Q: The target is 6-carboxy-5,6,7,8-tetrahydropterin synthase from Candidatus Thioglobus sp.: MFVLKIVTDFASAHSLRDYPGDCARLHGHNWTVEMLVESEVLNDVGIAIDFREIKKQTKAVAKRLDHQYLNDIAPFDKLNPTAENIAKYFYEEVGQLINNQDVRVREVIIWETSRASVSYSQGKS

The starting nanobody, numbered sequentially along its chain, is: QVQLVESGGGLVQAEGSLRLSCLVSGDVSDDYGMGWYRQAPGKQREFVARISSFDYITYADSVRGRFTISKDNSKKTLYLQMGSLQPEDTAVYYCRLNSRYDYWGQGTQVTVSS

Computed backbone of the complex, before any changes:
Amino acid sequence: MFVLKIVTDFASAHSLRDYPGDCARLHGHNWTVEMLVESEVLNDVGIAIDFREIKKQTKAVAKRLDHQYLNDIAPFDKLNPTAENIAKYFYEEVGQLINNQDVRVREVIIWETSRASVSYSQGKS
Amino acid sequence: QVQLVESGGGLVQAEGSLRLSCLVSGDVSDDYGMGWYRQAPGKQREFVARISSFDYITYADSVRGRFTISKDNSKKTLYLQMGSLQPEDTAVYYCRLNSRYDYWGQGTQVTVSS
Repeated sequence: MFVLKIVTDFASAHSLRDYPGDCARLHGHNWTVEMLVESEVLNDVGIAIDFREIKKQTKAVAKRLDHQYLNDIAPFDKLNPTAENIAKYFYEEVGQLINNQDVRVREVIIWETSRASVSYSQGKS
Repeated sequence: QVQLVESGGGLVQAEGSLRLSCLVSGDVSDDYGMGWYRQAPGKQREFVARISSFDYITYADSVRGRFTISKDNSKKTLYLQMGSLQPEDTAVYYCRLNSRYDYWGQGTQVTVSS
């Protein structure tokens, strides 16, 4: 089993609905996205999947959110744009783009700041 | 194992309607998105419509306004209501379930005659 990781980022504003603290107000972050992809096979060159492909697709999803107020963008116009829900969003949306019989998204890590992150992965049960 | 079984395909005249169904069998313990893809003879499989695990719906431009995707969680069934069908909609239609694993059905043939 090979696990490949790429890192990218985006900048956006959000506010947390029904939150009792300062995060209920409009504020922004430079979000860091760590995309972890697993593969069981190598091609004839010894590559599981090209890092550029993972990065391309992760950046395509990030571009939907970049320089936006997240609360105005589906699904976050209904779903609270927490770091947890952003991590799950990247997991599913990048998975739609790269998952196949050999390759799948394993884990997404979203950094809200340089010191705080959320990891999302689906369980094996 | 998770299995996806499509049904509801068939032969229909242009401007007609069909409703496709996709039954999910097996245990899917994770959150998942579902969607429809199609493949015409000699062409690559193309996206048609999907519902994300957040219930966010996306359509391909070629079907927007004519097709409606929906799901019934109690019946574990995904639907595609196809209206204003044209001969270029002729294809095998596939159901996809995307979770930790990527599942595809066997497909159902839709043929639209002029």

A: All structures and binding outcomes here are computed predictions, not measurements.

Q: How do you rate glutamate in place of the binder's Arg100?

A: Very harmful, most likely. In CDR3, Arg100 lies against the target's Gln122, Gly123 and Lys124, hydrogen bonding with the first two. With the charge reversed, no reliable complex is predicted.

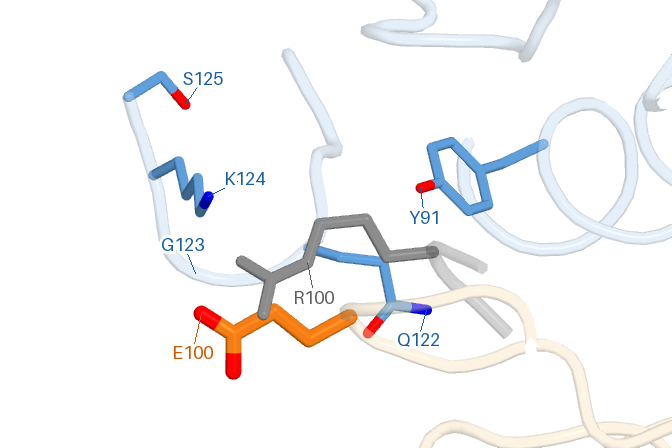
Glutamate (orange) in place of Arg100 (gray), with target residues Gln122, Gly123 and Lys124 (blue). Only one of the repeated predictions is pictured each time, with dashes for its possible hydrogen bonds; some don't hold up in repeat predictions, and the text doesn't count them.

Q: Could glutamate in place of Asp30, with tryptophan in place of Phe54, boost affinity?

A: No, the pair is predicted to reduce binding. Position 30 still meets the target's Gln122, while tryptophan keeps the contacts with Leu79, Lys88 and Tyr89 and adds Glu92. These contacts don't explain the decline.

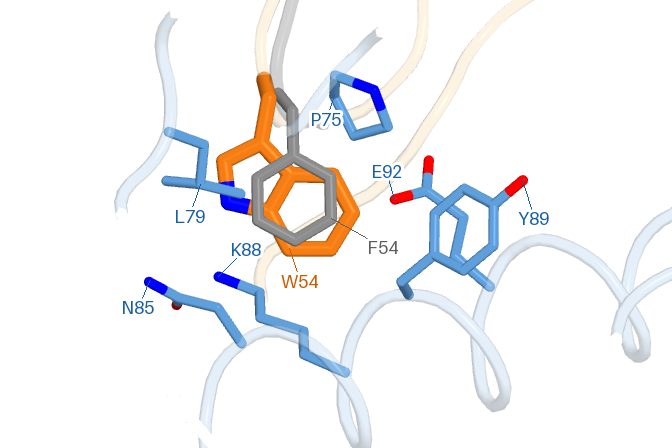
Tryptophan in place of Phe54, near target Leu79, Lys88, Tyr89 and Glu92.

Q: What happens with glutamine in place of Arg100?

A: Predicted binding gets much weaker, with no dependable pose. A neutral side chain fares badly too, suggesting that arginine's charge or reach matters.

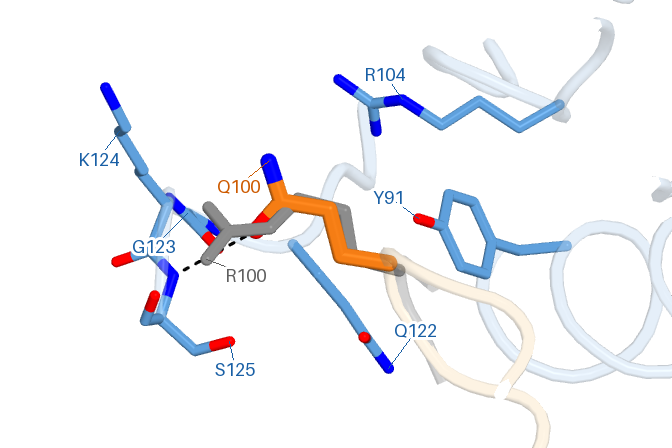
Glutamine in place of Arg100, near target Gln122, Gly123 and Lys124.

Q: Does alanine in place of Ser53 reduce binding?

A: Yes, sharply, in the prediction. This CDR2 serine hydrogen bonds to the target's Glu92 through both backbone and side chain. Losing the hydroxyl may be why the candidate finds no clear placement.

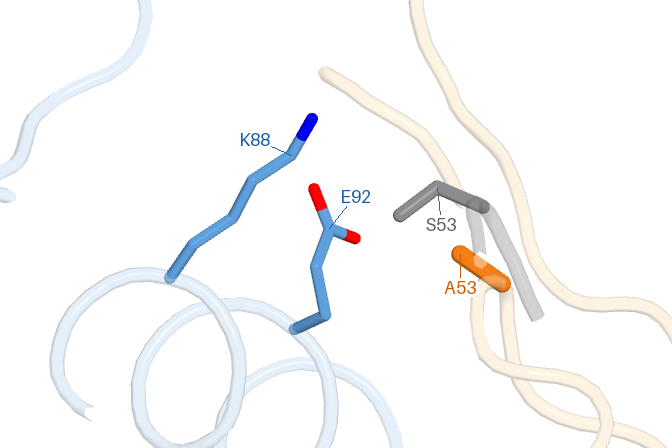
Alanine in place of Ser53, near target Lys88 and Glu92.

Q: How does asparagine in place of Ser52 affect the bound state?

A: The modelled complex is greatly destabilised. Ser52 only grazes the target's Glu92, so lost contacts explain little; the larger amide may not fit.

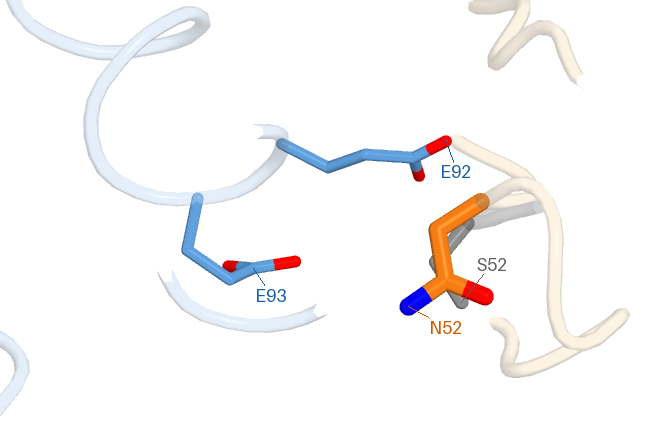
Asparagine in place of Ser52, near target Glu92 and Glu93.

Q: Rate aspartate in place of Ser53, methionine in place of Phe54 and serine in place of Arg100.

A: Very harmful, the prediction suggests, with no credible pose. The candidate gives up the hydroxyl facing target Glu92, the ring against Tyr89 and the arginine along Gln122. Their separate costs are unknown.

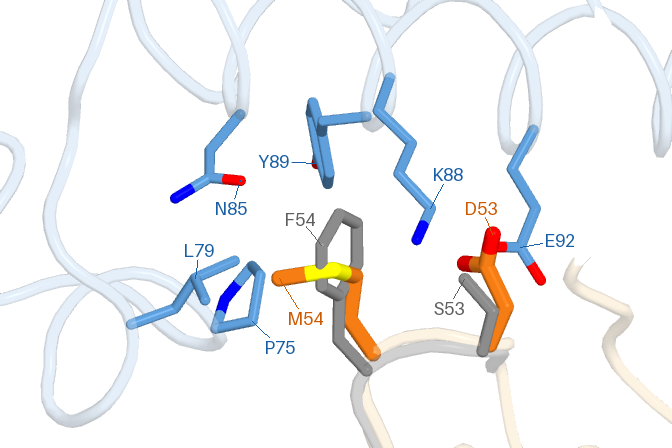
Methionine in place of Phe54 and aspartate in place of Ser53, overlaid on the earlier pose near target Tyr89 and Glu92.

Q: Could serine in place of Arg96, asparagine in place of Arg100 and glutamine in place of Tyr101 boost affinity?

A: No, binding is expected to fall steeply. The original CDR3 residues touch the target's Gln96, Gln122 and Arg104 respectively, and replacing all three leaves no settled complex.

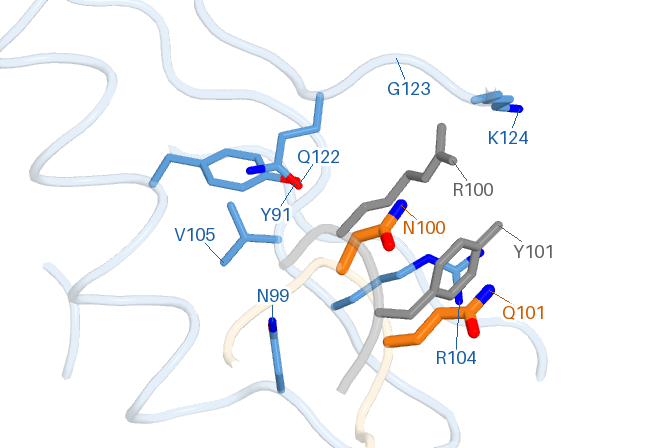
Asparagine in place of Arg100 and glutamine in place of Tyr101, overlaid on the earlier pose near target Arg104 and Gln122.

Q: What happens with isoleucine in place of Asp31 and phenylalanine in place of Tyr32?

A: Predicted binding improves, and this candidate replaces the starting design as the baseline. In CDR1, position 31 gives up its salt bridge to target Lys88. But where Tyr32 only brushes Glu92, Phe32 rests on the target's helix at Tyr91, Glu92, Gly95 and Gln96. Glycine's lack of a side chain plausibly leaves room for a nonpolar ring.

The binder also shifts: its Ser52 gains a hydrogen bond to target Glu93, while its Arg50 loses both a salt bridge to Glu93 and a like-charge approach to Arg64. Neither change can take sole credit.

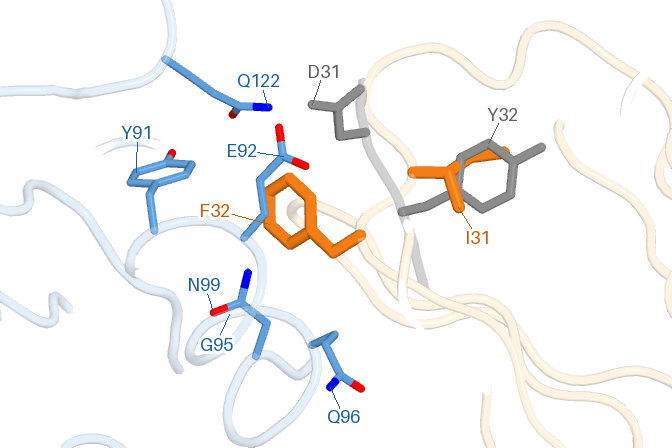
Phenylalanine in place of Tyr32 and isoleucine in place of Asp31, with the old binder overlaid on the new pose near target Tyr91, Glu92, Gly95 and Gln96.

Q: Does glutamine in place of Tyr56 reduce binding?

A: Yes, a large drop is predicted, with no reliable pose. In the baseline, Tyr56 leans on the target's Arg64. An aromatic face suits arginine's flat, charged end, and an amide is probably a poor substitute.

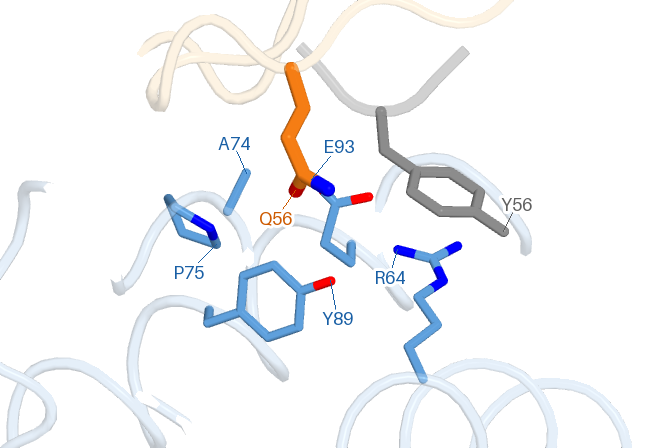
Glutamine in place of Tyr56, near target Arg64 and Pro75.

Q: How would you characterise the impact of tyrosine in place of Phe54?

A: The modelled bound state is stabilised, so Tyr54 joins the baseline. Both rings contact the target's Pro75, Tyr89, Glu92 and Glu93. The hydroxyl may suit this partly polar patch, but no new contact accounts for the gain.

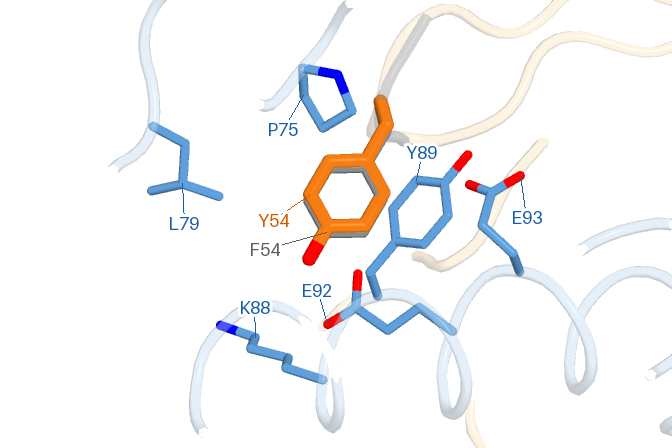
Tyrosine in place of Phe54, near target Pro75, Tyr89, Glu92 and Glu93.

Q: Rate arginine in place of Tyr101.

A: It is predicted to be beneficial, and it is carried forward. Position 101 moves from the target's Arg104 to its Gln101, a plausible partner for a long polar side chain. The binder's Asn98 gains a hydrogen bond to the target's Gln96 backbone, though Arg100 loses the baseline's salt bridge to target Glu38.

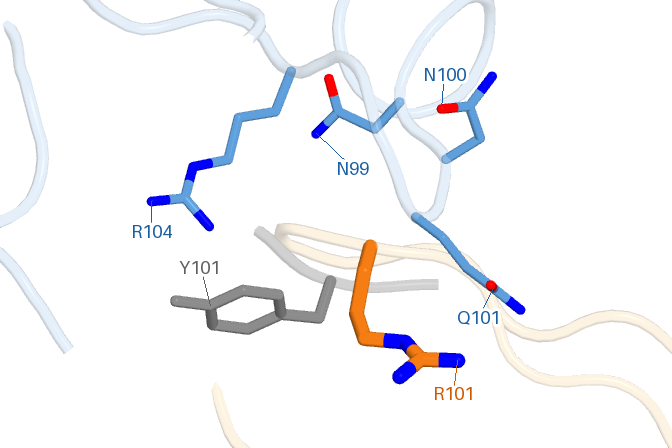
Arginine in place of Tyr101, near target Gln101 and Arg104.

Q: Could serine in place of Asp30, lysine in place of Arg96 and asparagine in place of Ser99 boost affinity?

A: Yes, they are expected to boost binding, and all three enter the baseline. Ser30 turns a simple contact with target Gln122 into a hydrogen bond. Lys96 has no lasting contact where arginine had only a faint one, and binder position 99 keeps its backbone bond to the target's Asn99.

Elsewhere, Ile51 gains a backbone bond to target Gln96 and Arg100 regains target Glu38, while Ser52's packing and Asn98's backbone-directed bond at Gln96 are lost. The gain belongs to the set.

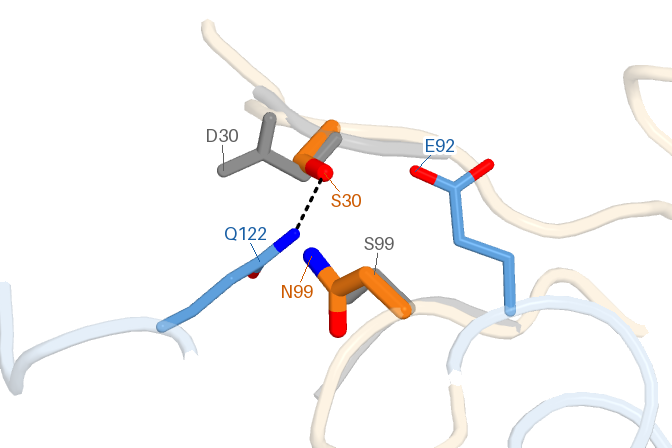
Asparagine in place of Ser99 and serine in place of Asp30, with target Glu92 and Gln122.

Q: What happens if we go with asparagine in place of Gly33?

A: Binding is expected to get far weaker, and no clear pose emerges. Gly33 skims the target's Gln96, so there may be little room for a side chain against the helix.

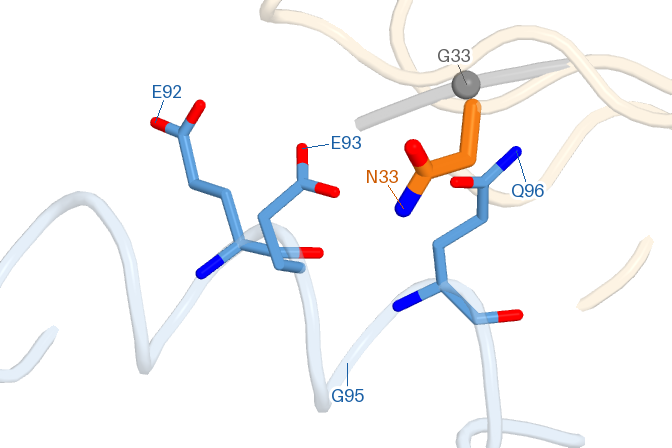
Asparagine in place of Gly33, overlaid on the earlier pose near target Glu92 and Gln96.

Q: Does tyrosine in place of Ile51 reduce binding?

A: Yes, predicted binding falls heavily, leaving no trustworthy complex. Ile51 bonds to target Gln96 through its backbone, which tyrosine could also do, so the bulky ring may instead distort CDR2.

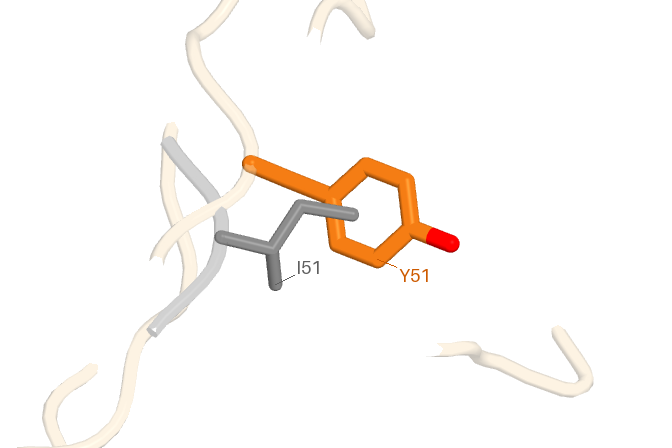
Tyrosine in place of Ile51, with no target residue near enough to show.

Q: How do asparagine in place of Phe32, histidine in place of Ser52 and methionine in place of Arg100 affect the bound state?

A: It is strongly destabilised in the model, and the binder shifts. Position 32 loses its seat on the target helix, and position 52 its hydrogen bond to Glu93. Methionine makes only glancing contacts where arginine has a salt bridge to target Glu38 and hydrogen bonds to Tyr91 and the backbones of Val105 and Gln122. Any of these losses could contribute.

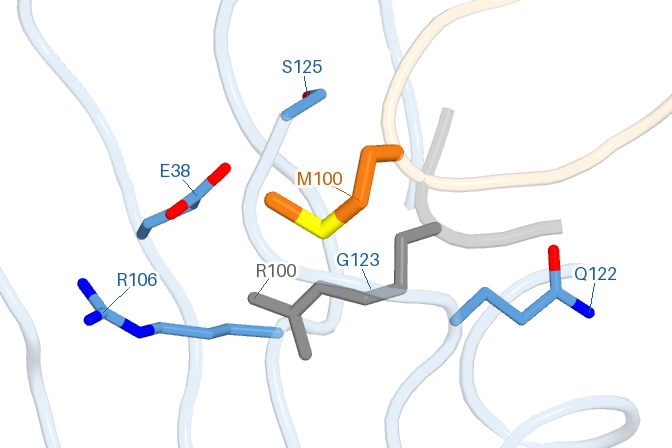
Methionine in place of Arg100, with the old binder overlaid on the new pose near target Glu38 and Gln122.

Q: Rate lysine in place of Tyr54.

A: Very harmful in the prediction, with no convincing pose. Although the target's Glu92 and Glu93 are close, a flexible positive chain apparently cannot replace a ring against Pro75 and Tyr89.

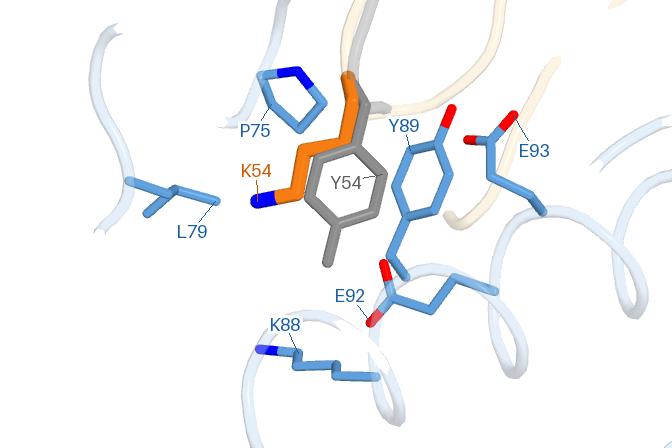
Lysine in place of Tyr54, overlaid on the earlier pose near target Pro75, Tyr89, Glu92 and Glu93.

Q: Could alanine in place of Gly33, lysine in place of Arg100 and proline in place of Asp102 boost affinity?

A: No, they are predicted to reduce it greatly. Ala33 presses on target Gln96, and Pro102 touches target Gln101 as well as Asn100, but the binder's Ile51 loses its backbone bond. Lys100 lacks the Glu38 salt bridge and arginine's side-chain hydrogen bonds. Charge alone may not suffice there, though this candidate doesn't isolate that change.

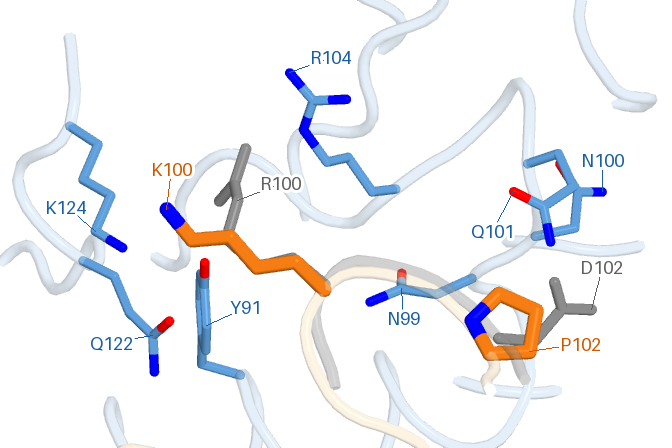
Lysine in place of Arg100 and proline in place of Asp102, near target Asn100, Gln101 and Gln122.

Q: What happens with serine in place of Tyr56?

A: Computed binding gets much weaker, with no dependable placement. Serine keeps a hydroxyl but, like glutamine, offers the target's Arg64 no ring, which suggests the ring is what counts.

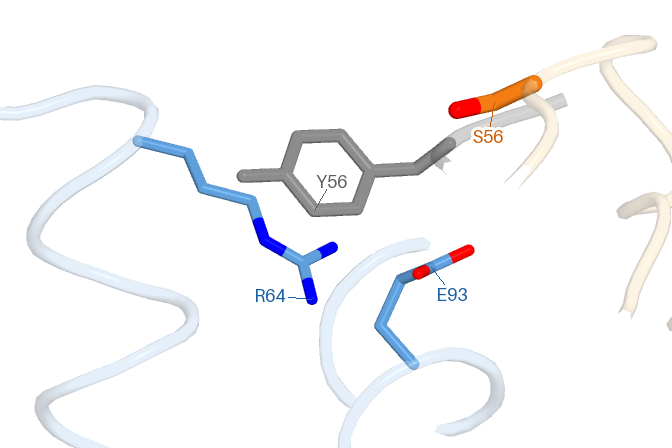
Serine in place of Tyr56, near target Arg64 and Glu93.

Q: Which candidate is best overall?

A: The baseline carrying Ser30, Ile31, Phe32, Tyr54, Lys96, Asn99 and Arg101. It is predicted to bind far better than the start, with a confidently modelled interface: QVQLVESGGGLVQAEGSLRLSCLVSGDVSSIFGMGWYRQAPGKQREFVARISSYDYITYADSVRGRFTISKDNSKKTLYLQMGSLQPEDTAVYYCKLNNRRDYWGQGTQVTVSS

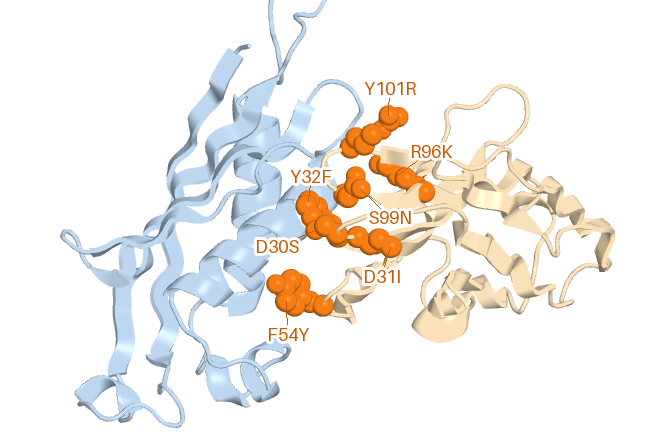
The final complex, with the target pale blue, the binder pale orange and the changed side chains as orange spheres.

Q: What does this target want from a binder?

A: The predictions favor three aromatic side chains: phenylalanine at 32 on the target helix around Gly95, tyrosine at 54 against Pro75 and Tyr89, and tyrosine at 56 against Arg64. They favor serines at 52 and 53, bonding to the target's Glu93 and Glu92, and arginine at 100, linking its Glu38, Tyr91 and nearby backbone. Arginine at 101 also helps, while serine at 30 is supported only as part of a set.

They argue against replacing the binder's Arg100, removing the rings at 54 and 56 or the hydroxyl at 53, and adding bulk at Gly33, Ile51 or Ser52.